# Designing a minibinder against an Arthrobacter Asp23/Gls24 protein

The target is an Asp23/Gls24 family envelope stress response protein from an unclassified Arthrobacter.

Target sequence: MSKDQLALRVEEIITGVEGVAGLYPARSAILAGIARTLGADETLVDVDVSGSRLAVRARIAALTDTAAPRLVREVAAAIRAGLAREPDTSSLQVTVEITVCGFADTQFS

Starting binder: QPPPYSFEITIPEYPDEEPDNGVIVSVYTVRLRVDGRTYDFSFTEGEFDELEKAGTQREFVADLLARIQQ

This is the structural model for those sequences.
Amino acid sequence: MSKDQLALRVEEIITGVEGVAGLYPARSAILAGIARTLGADETLVDVDVSGSRLAVRARIAALTDTAAPRLVREVAAAIRAGLAREPDTSSLQVTVEITVCGFADTQFS
Amino acid sequence: QPPPYSFEITIPEYPDEEPDNGVIVSVYTVRLRVDGRTYDFSFTEGEFDELEKAGTQREFVADLLARIQQ
């Protein structure tokens, strides 16, 4: 599974958690520019695979009536559980960094 | 549209630099921006468990503001 495929899988997991309004780009402007140059662009989750390690960084928006601390923990747990079910990632040491940095009344389209 | 405040919450990364030590330290960080000021908090997992009991965003922010002790 490529890094882009993995990032898209994580995006699906995150948006499936109740209370998540959407995602903001987590990749730095430098890394996003490199991805565009290589023709791999527009993934919102930042995924880094190094040896047996898988680091996931995501920036999310919460629905305004959702408690952010609970949502952040639920999102991280969903990512870990989802990746534990995947053969390509089930043996990797997963680290998750989730930032809630926005709020919305409705889910992103 | 946006609330009169904003915040960021970061869940700790899983530490793996010193596997022989075996110590995992979880520090939750929160940055609250309100009234043009920025407040930085660091919480243990147990302290964050208490913050997680907030049922709404408004309740969570109220808990943070109480900790500033104005």

All structures and binding outcomes here are computed predictions, not measurements.

## The binder's helices and neighboring positions

For binding to the target, F48->G/T56->W is predicted to be harmful. It strips an aromatic ring from the binder's first helix and adds one to a loop. Neither this variant nor its parent (the best design so far, here the starting one) can be placed reliably on the target, so contacts cannot explain the result.

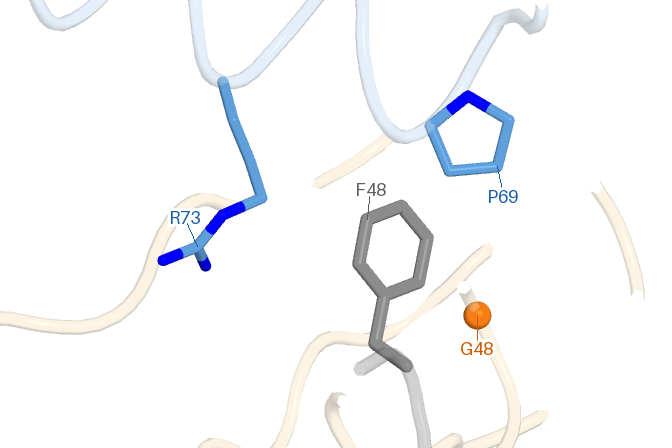
Binder F48->G is shown with target P69 and R73, the old side chain in gray, the new one in orange and target residues in blue. These views use one predicted model apiece and draw its polar contacts as dashes; some don't hold up in repeat predictions, and the text doesn't count them.

P3->Q/F7->A leaves the binder's predicted hold looser than the parent's. A loop loses a rigid proline and the first strand loses a large hydrophobic side chain, but the binding geometry remains uncertain.

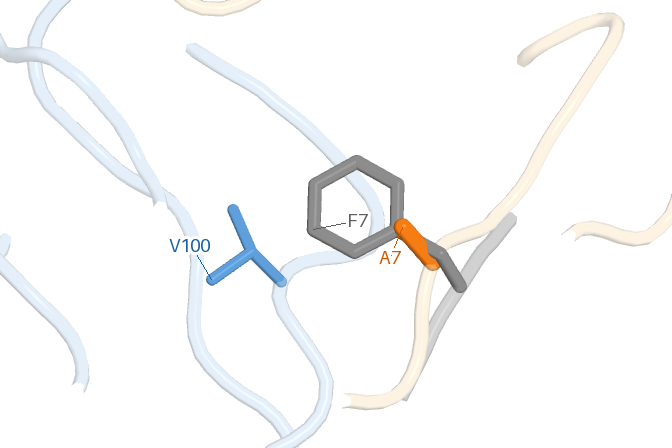
Binder F7->A is shown with target V100, the old binder overlaid on the new pose.

The F48->L variant is expected to bind less tightly than the parent. Leucine keeps the position hydrophobic, so phenylalanine's size or flat shape may matter, whether for folding or for binding.

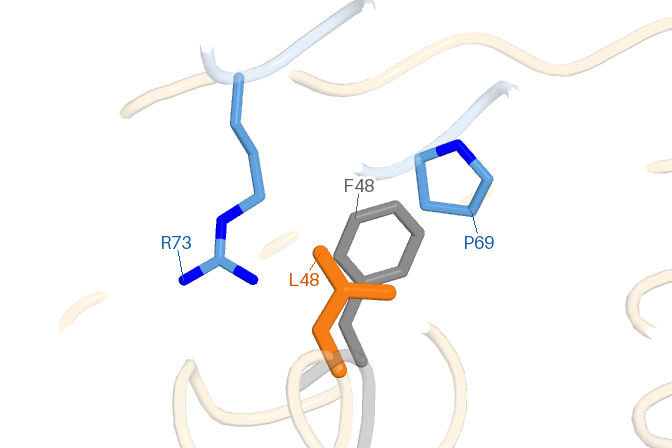
Binder F48->L is shown with target P69 and R73.

If E8->R/F60->I were made, the prediction is that binding would be compromised. The pair reverses a charge on the first strand and removes a ring from the second helix, and their effects cannot be separated.

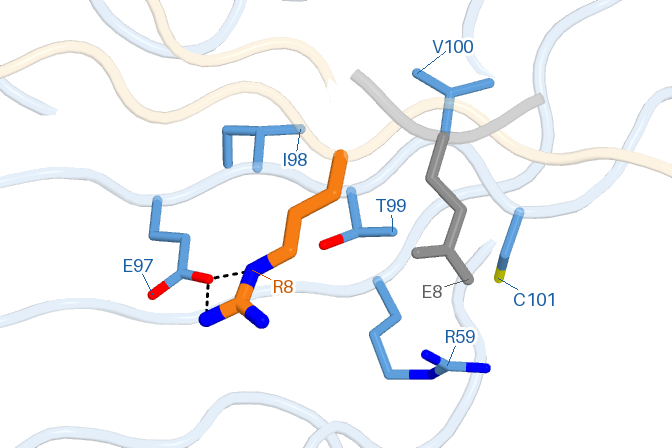
Binder E8->R is shown with target R59 and E97 through C101.

T10->E/Q57->F is computed to harm binding. The first strand gains a negative charge and the second helix trades an amide for an aromatic ring, again without a dependable complex to interpret.

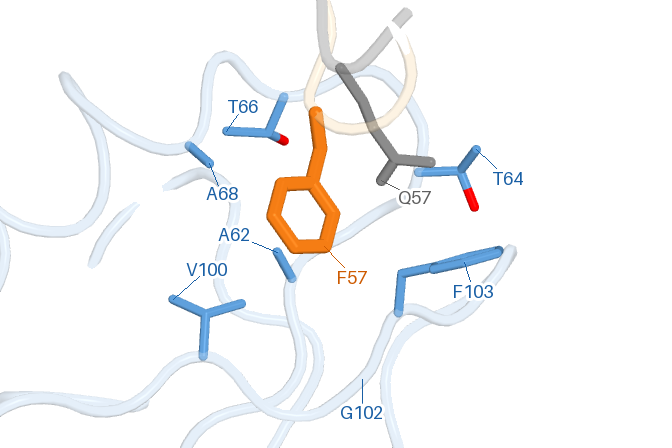
Binder Q57->F is shown with target residues including T66, A68 and F103.

D49->E/Q57->I loosens the modelled hold on the target. Both variants that make binder position 57 hydrophobic fare worse, hinting at a polar preference, though each carries a second substitution.

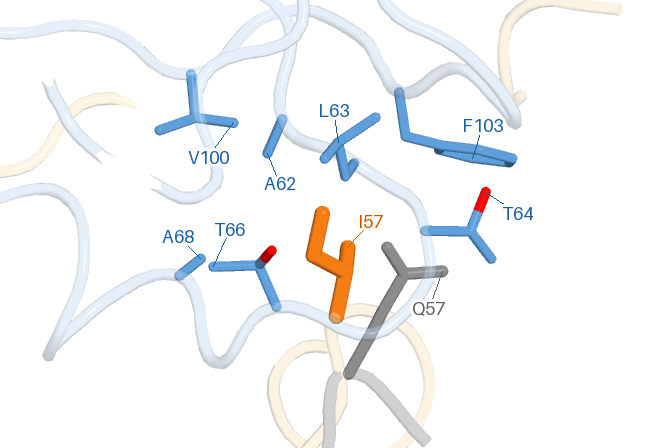
Binder Q57->I is shown with target residues including T66, A68 and F103.

The E45->K/F48->S variant is predicted to bind more weakly than the parent. It reverses a charge on the first helix and again removes the binder's F48 ring, which could be enough to account for the decline.

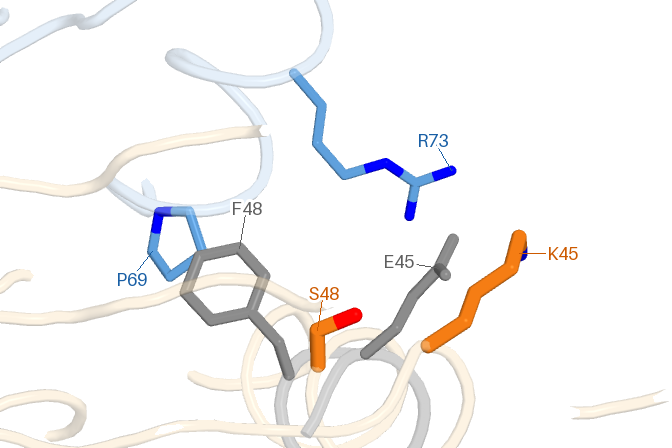
Binder E45->K/F48->S is shown with target P69 and R73.

With E45->D, predicted binding would be essentially untouched. Aspartate keeps the negative charge on a side chain one carbon shorter. The starting design remains the parent.

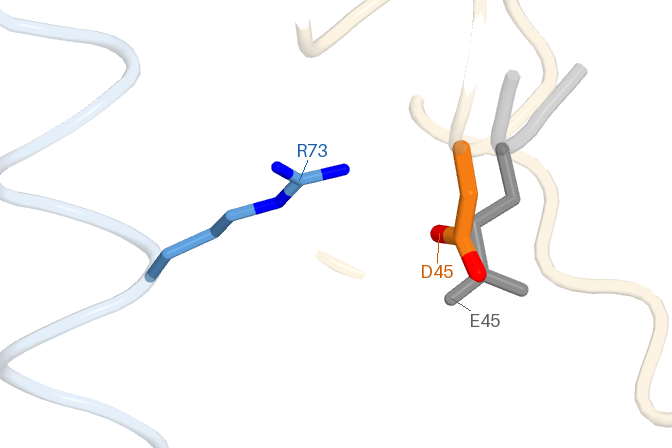
Binder E45->D is shown with target R73.

Y28->Q/F60->L is detrimental to modelled binding. The second strand and second helix each lose an aromatic ring, but the binder's placement is still too uncertain to name any lost contact.

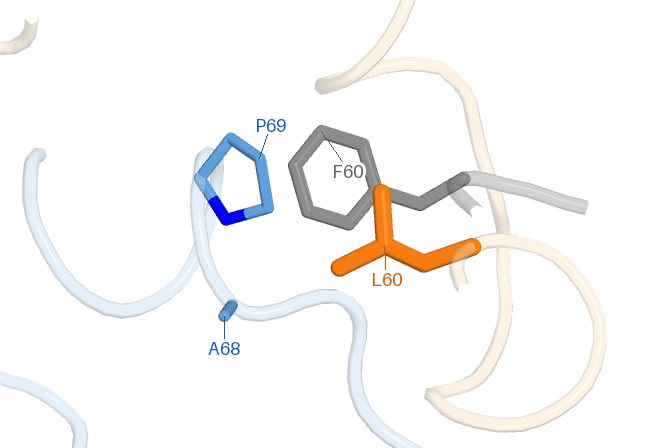
Binder F60->L is shown with target A68 and P69.

## The binder's strands and first helix

P12->V makes the predicted hold far tighter, and the variant becomes the parent. The binder now has a well-defined position, with its V12 against target E97. On either side, binder I11 and E13 form backbone hydrogen bonds with target I98 and V96, pairing the two proteins' strands.

Proline lacks a backbone NH and restricts backbone angles, whereas the beta-branched valine suits an extended strand. The gain therefore probably comes from allowing the strands to pair, more than from valine's own contact.

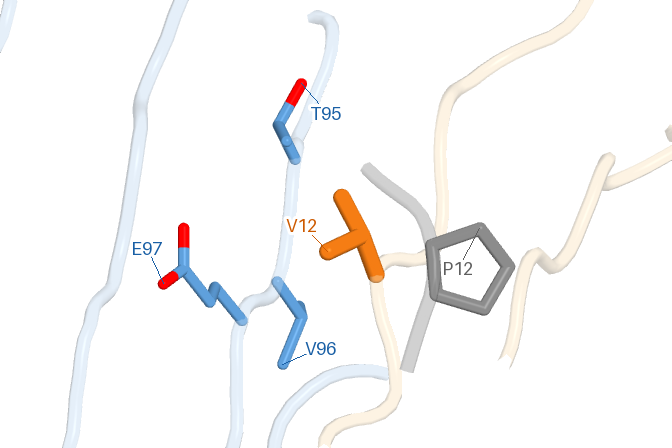
Binder P12->V is shown with target T95, V96 and E97.

The E13->D/Y28->W variant is expected to bind less tightly than this new parent. Binder D13 keeps the backbone pairing but loses glutamate's packing against target A76 and its salt bridge and hydrogen bond with target R80, plausibly for lack of reach. Binder W28 still touches target R73 but lacks tyrosine's hydrogen bond to it. Either loss could matter.

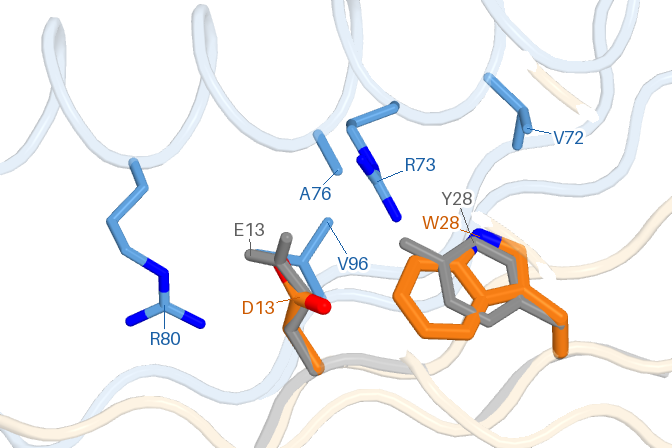
Binder E13->D/Y28->W is shown with target V72, R73, A76, R80 and V96.

If E13->Y/E45->D were made, computed binding would suffer. Binder Y13 lies against target A76, A77 and R80 but gives up the polar bonds to that arginine, while binder D45 gains a salt bridge to target R73. E45->D is neutral in the starting design, so tyrosine is the likelier cause: extra packing may not make up for lost polar bonds.

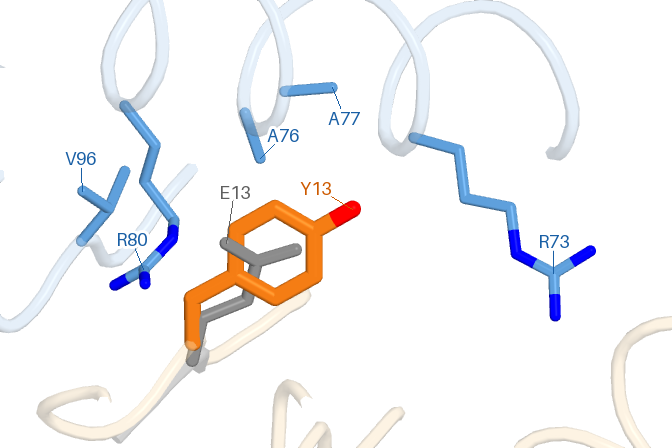
Binder E13->Y is shown with target R73, A76, A77, R80 and V96.

I24->A/F48->K is predicted to be very harmful to binding. Binder I24 rests against target R80, which alanine scarcely reaches. Binder F48 covers target P69, whereas lysine leaves that proline and only grazes target R73. Binder D49 also loses its salt bridge to that arginine. Lost hydrophobic packing and a positive charge near an arginine could both contribute.

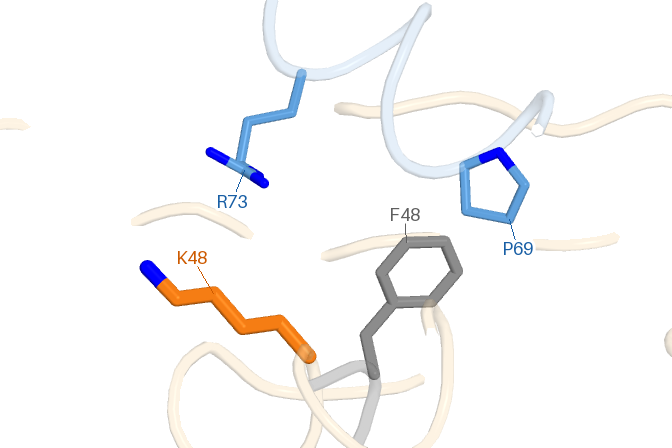
Binder F48->K is shown with target P69 and R73.

E13->Q/E52->L leaves the modelled hold tighter, and both substitutions carry forward. Binder Q13 hydrogen-bonds to target R80 in place of the salt bridge, suggesting that a polar side chain of this length can serve without a charge.

Binder L52 keeps glutamate's contact with target P69, a nonpolar ring well suited to leucine, but drops those with target R70 and R73. Binder E45 takes up a salt bridge with the latter. Neither substitution is tested alone, so the credit belongs to the pair.

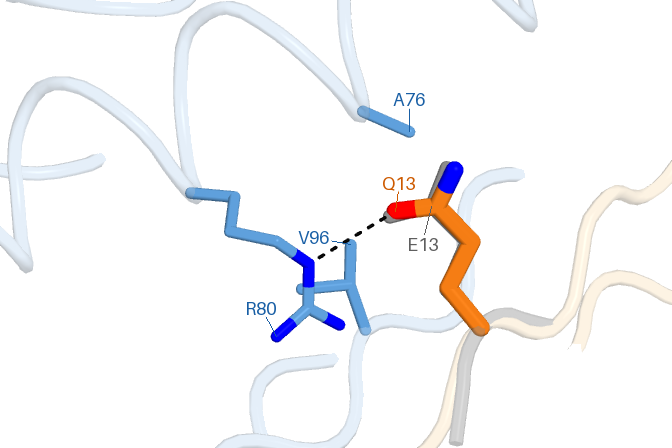
Binder E13->Q is shown with target A76, R80 and V96.

## The binder's strands, second helix and loops

The I11->F variant is predicted to bind far less tightly than the parent. Binder I11 fits among target V72, A76 and I98, where helix meets strand. Phenylalanine keeps the backbone hydrogen bond but trades packing with target I98 for target R73. Farther away, binder E8, T10 and Q57 lose contacts with target R59, T99 and A68, respectively. The ring may be too bulky for this site, shifting the rest of the interface.

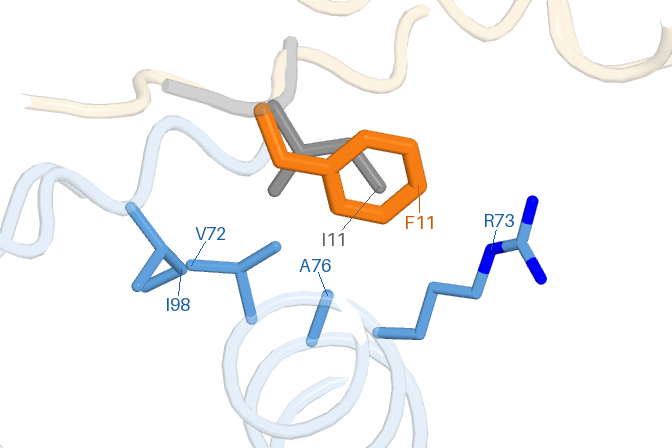
Binder I11->F is shown with target V72, R73, A76 and I98.

If Y14->Q/Q57->N were made, predicted binding would improve, so this variant becomes the parent. Binder Q14 touches target T95 just as tyrosine does. Binder N57 keeps the contacts with target A67, A68 and F103 and adds a hydrogen bond to the backbone of target T66, while binder L52 now reaches target R70. The shorter amide may fit this target loop better, although its effect is not isolated.

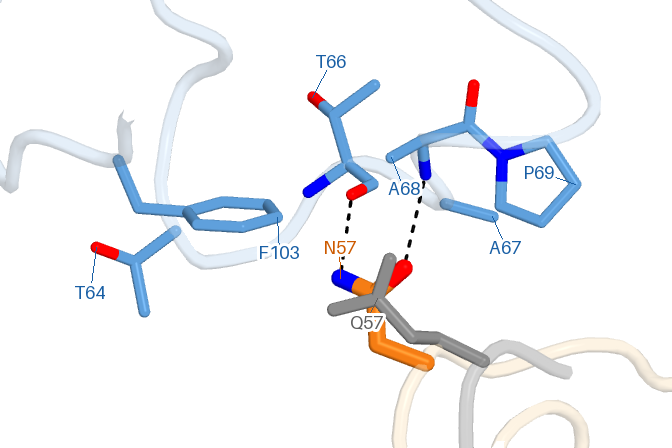
Binder Q57->N is shown with target T64, T66 through P69, and F103.

I24->L/T56->S leaves the computed hold about as it was, and the parent stays. Leucine meets target R80 much as isoleucine does, and binder position 56 makes no lasting target contact with either side chain.

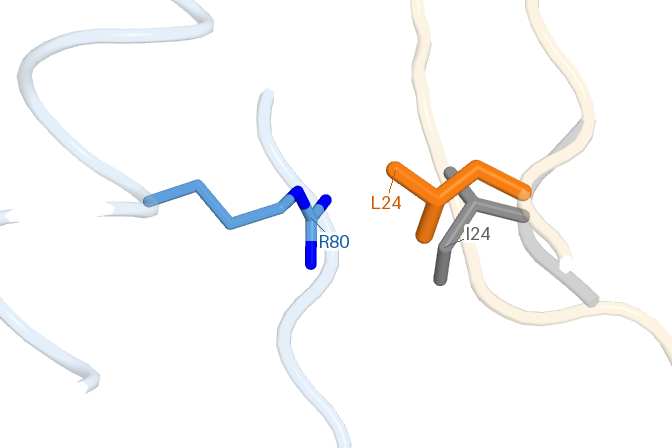
Binder I24->L is shown with target R80.

The I9->L variant is expected to bind about as well as the parent and is not kept. Both isomers nestle against target A68, P69 and V72 and preserve the backbone bond to target V100, so branching seems to matter little here.

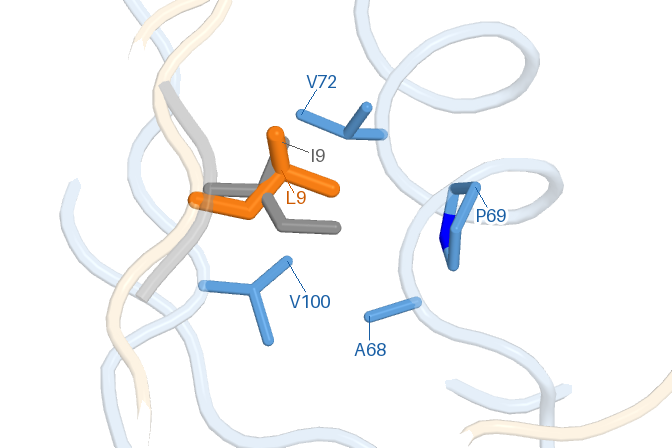
Binder I9->L is shown with target A68, P69, V72 and V100.

With Q1->P/I9->L, modelled binding would be largely unaffected, and the parent stands. The binder's first residue has no stable target contact in either form, and its L9 again reproduces isoleucine's contacts. Binder Y28 shifts its packing from target V72 to R73 without apparent consequence.

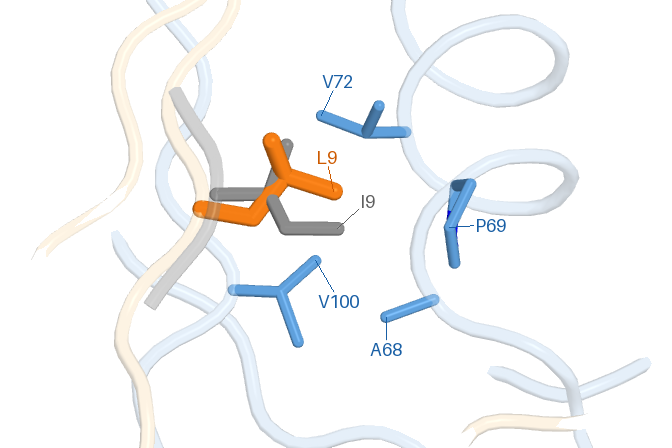
Binder I9->L, from the double variant, is shown with target A68, P69, V72 and V100.

## The whole interface

The best design carries P12->V/E13->Q/Y14->Q/E52->L/Q57->N. It has a confidently modelled interface and is predicted to bind far better than the start.

Final binder: QPPPYSFEITIVQQPDEEPDNGVIVSVYTVRLRVDGRTYDFSFTEGEFDELLKAGTNREFVADLLARIQQ

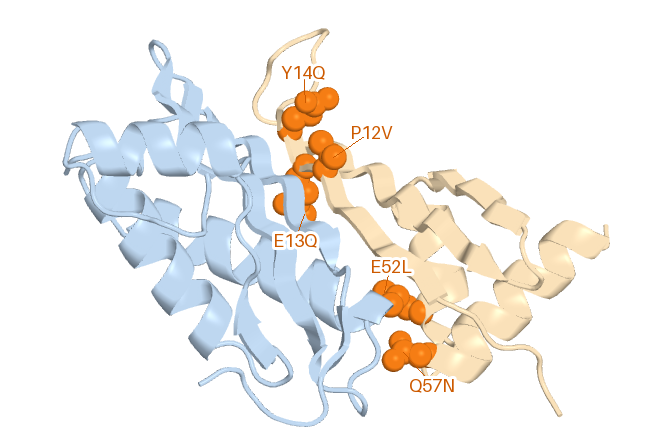
The final complex shows the target in pale blue, the binder in pale orange and the side chains that differ from the start as orange spheres.

Above all, the predictions favor a binder strand that pairs with the target's, with backbone bonds from binder positions 9, 11 and 13 to target V100, I98 and V96. Along this binder strand, they favor valine at 12, isoleucine at 11, either isoleucine or leucine at 9, and a polar side chain at 13 long enough to bond with target R80.

Around the strand, the favored design covers target P69 with the hydrophobic binder residues F48, L52 and F60. It meets target R73 with binder Y28 and the acidic E45 and D49, and sets isoleucine or leucine at binder position 24 against target R80. A small amide at binder position 57 bonds to the backbone of target T66 and A68.

The predictions argue most clearly against proline at binder position 12, phenylalanine at 11 and loss of the ring at 48. On the weaker evidence of paired substitutions, they also discourage aspartate or tyrosine at 13, hydrophobic residues at 57, and replacing the binder's Y28 or F60.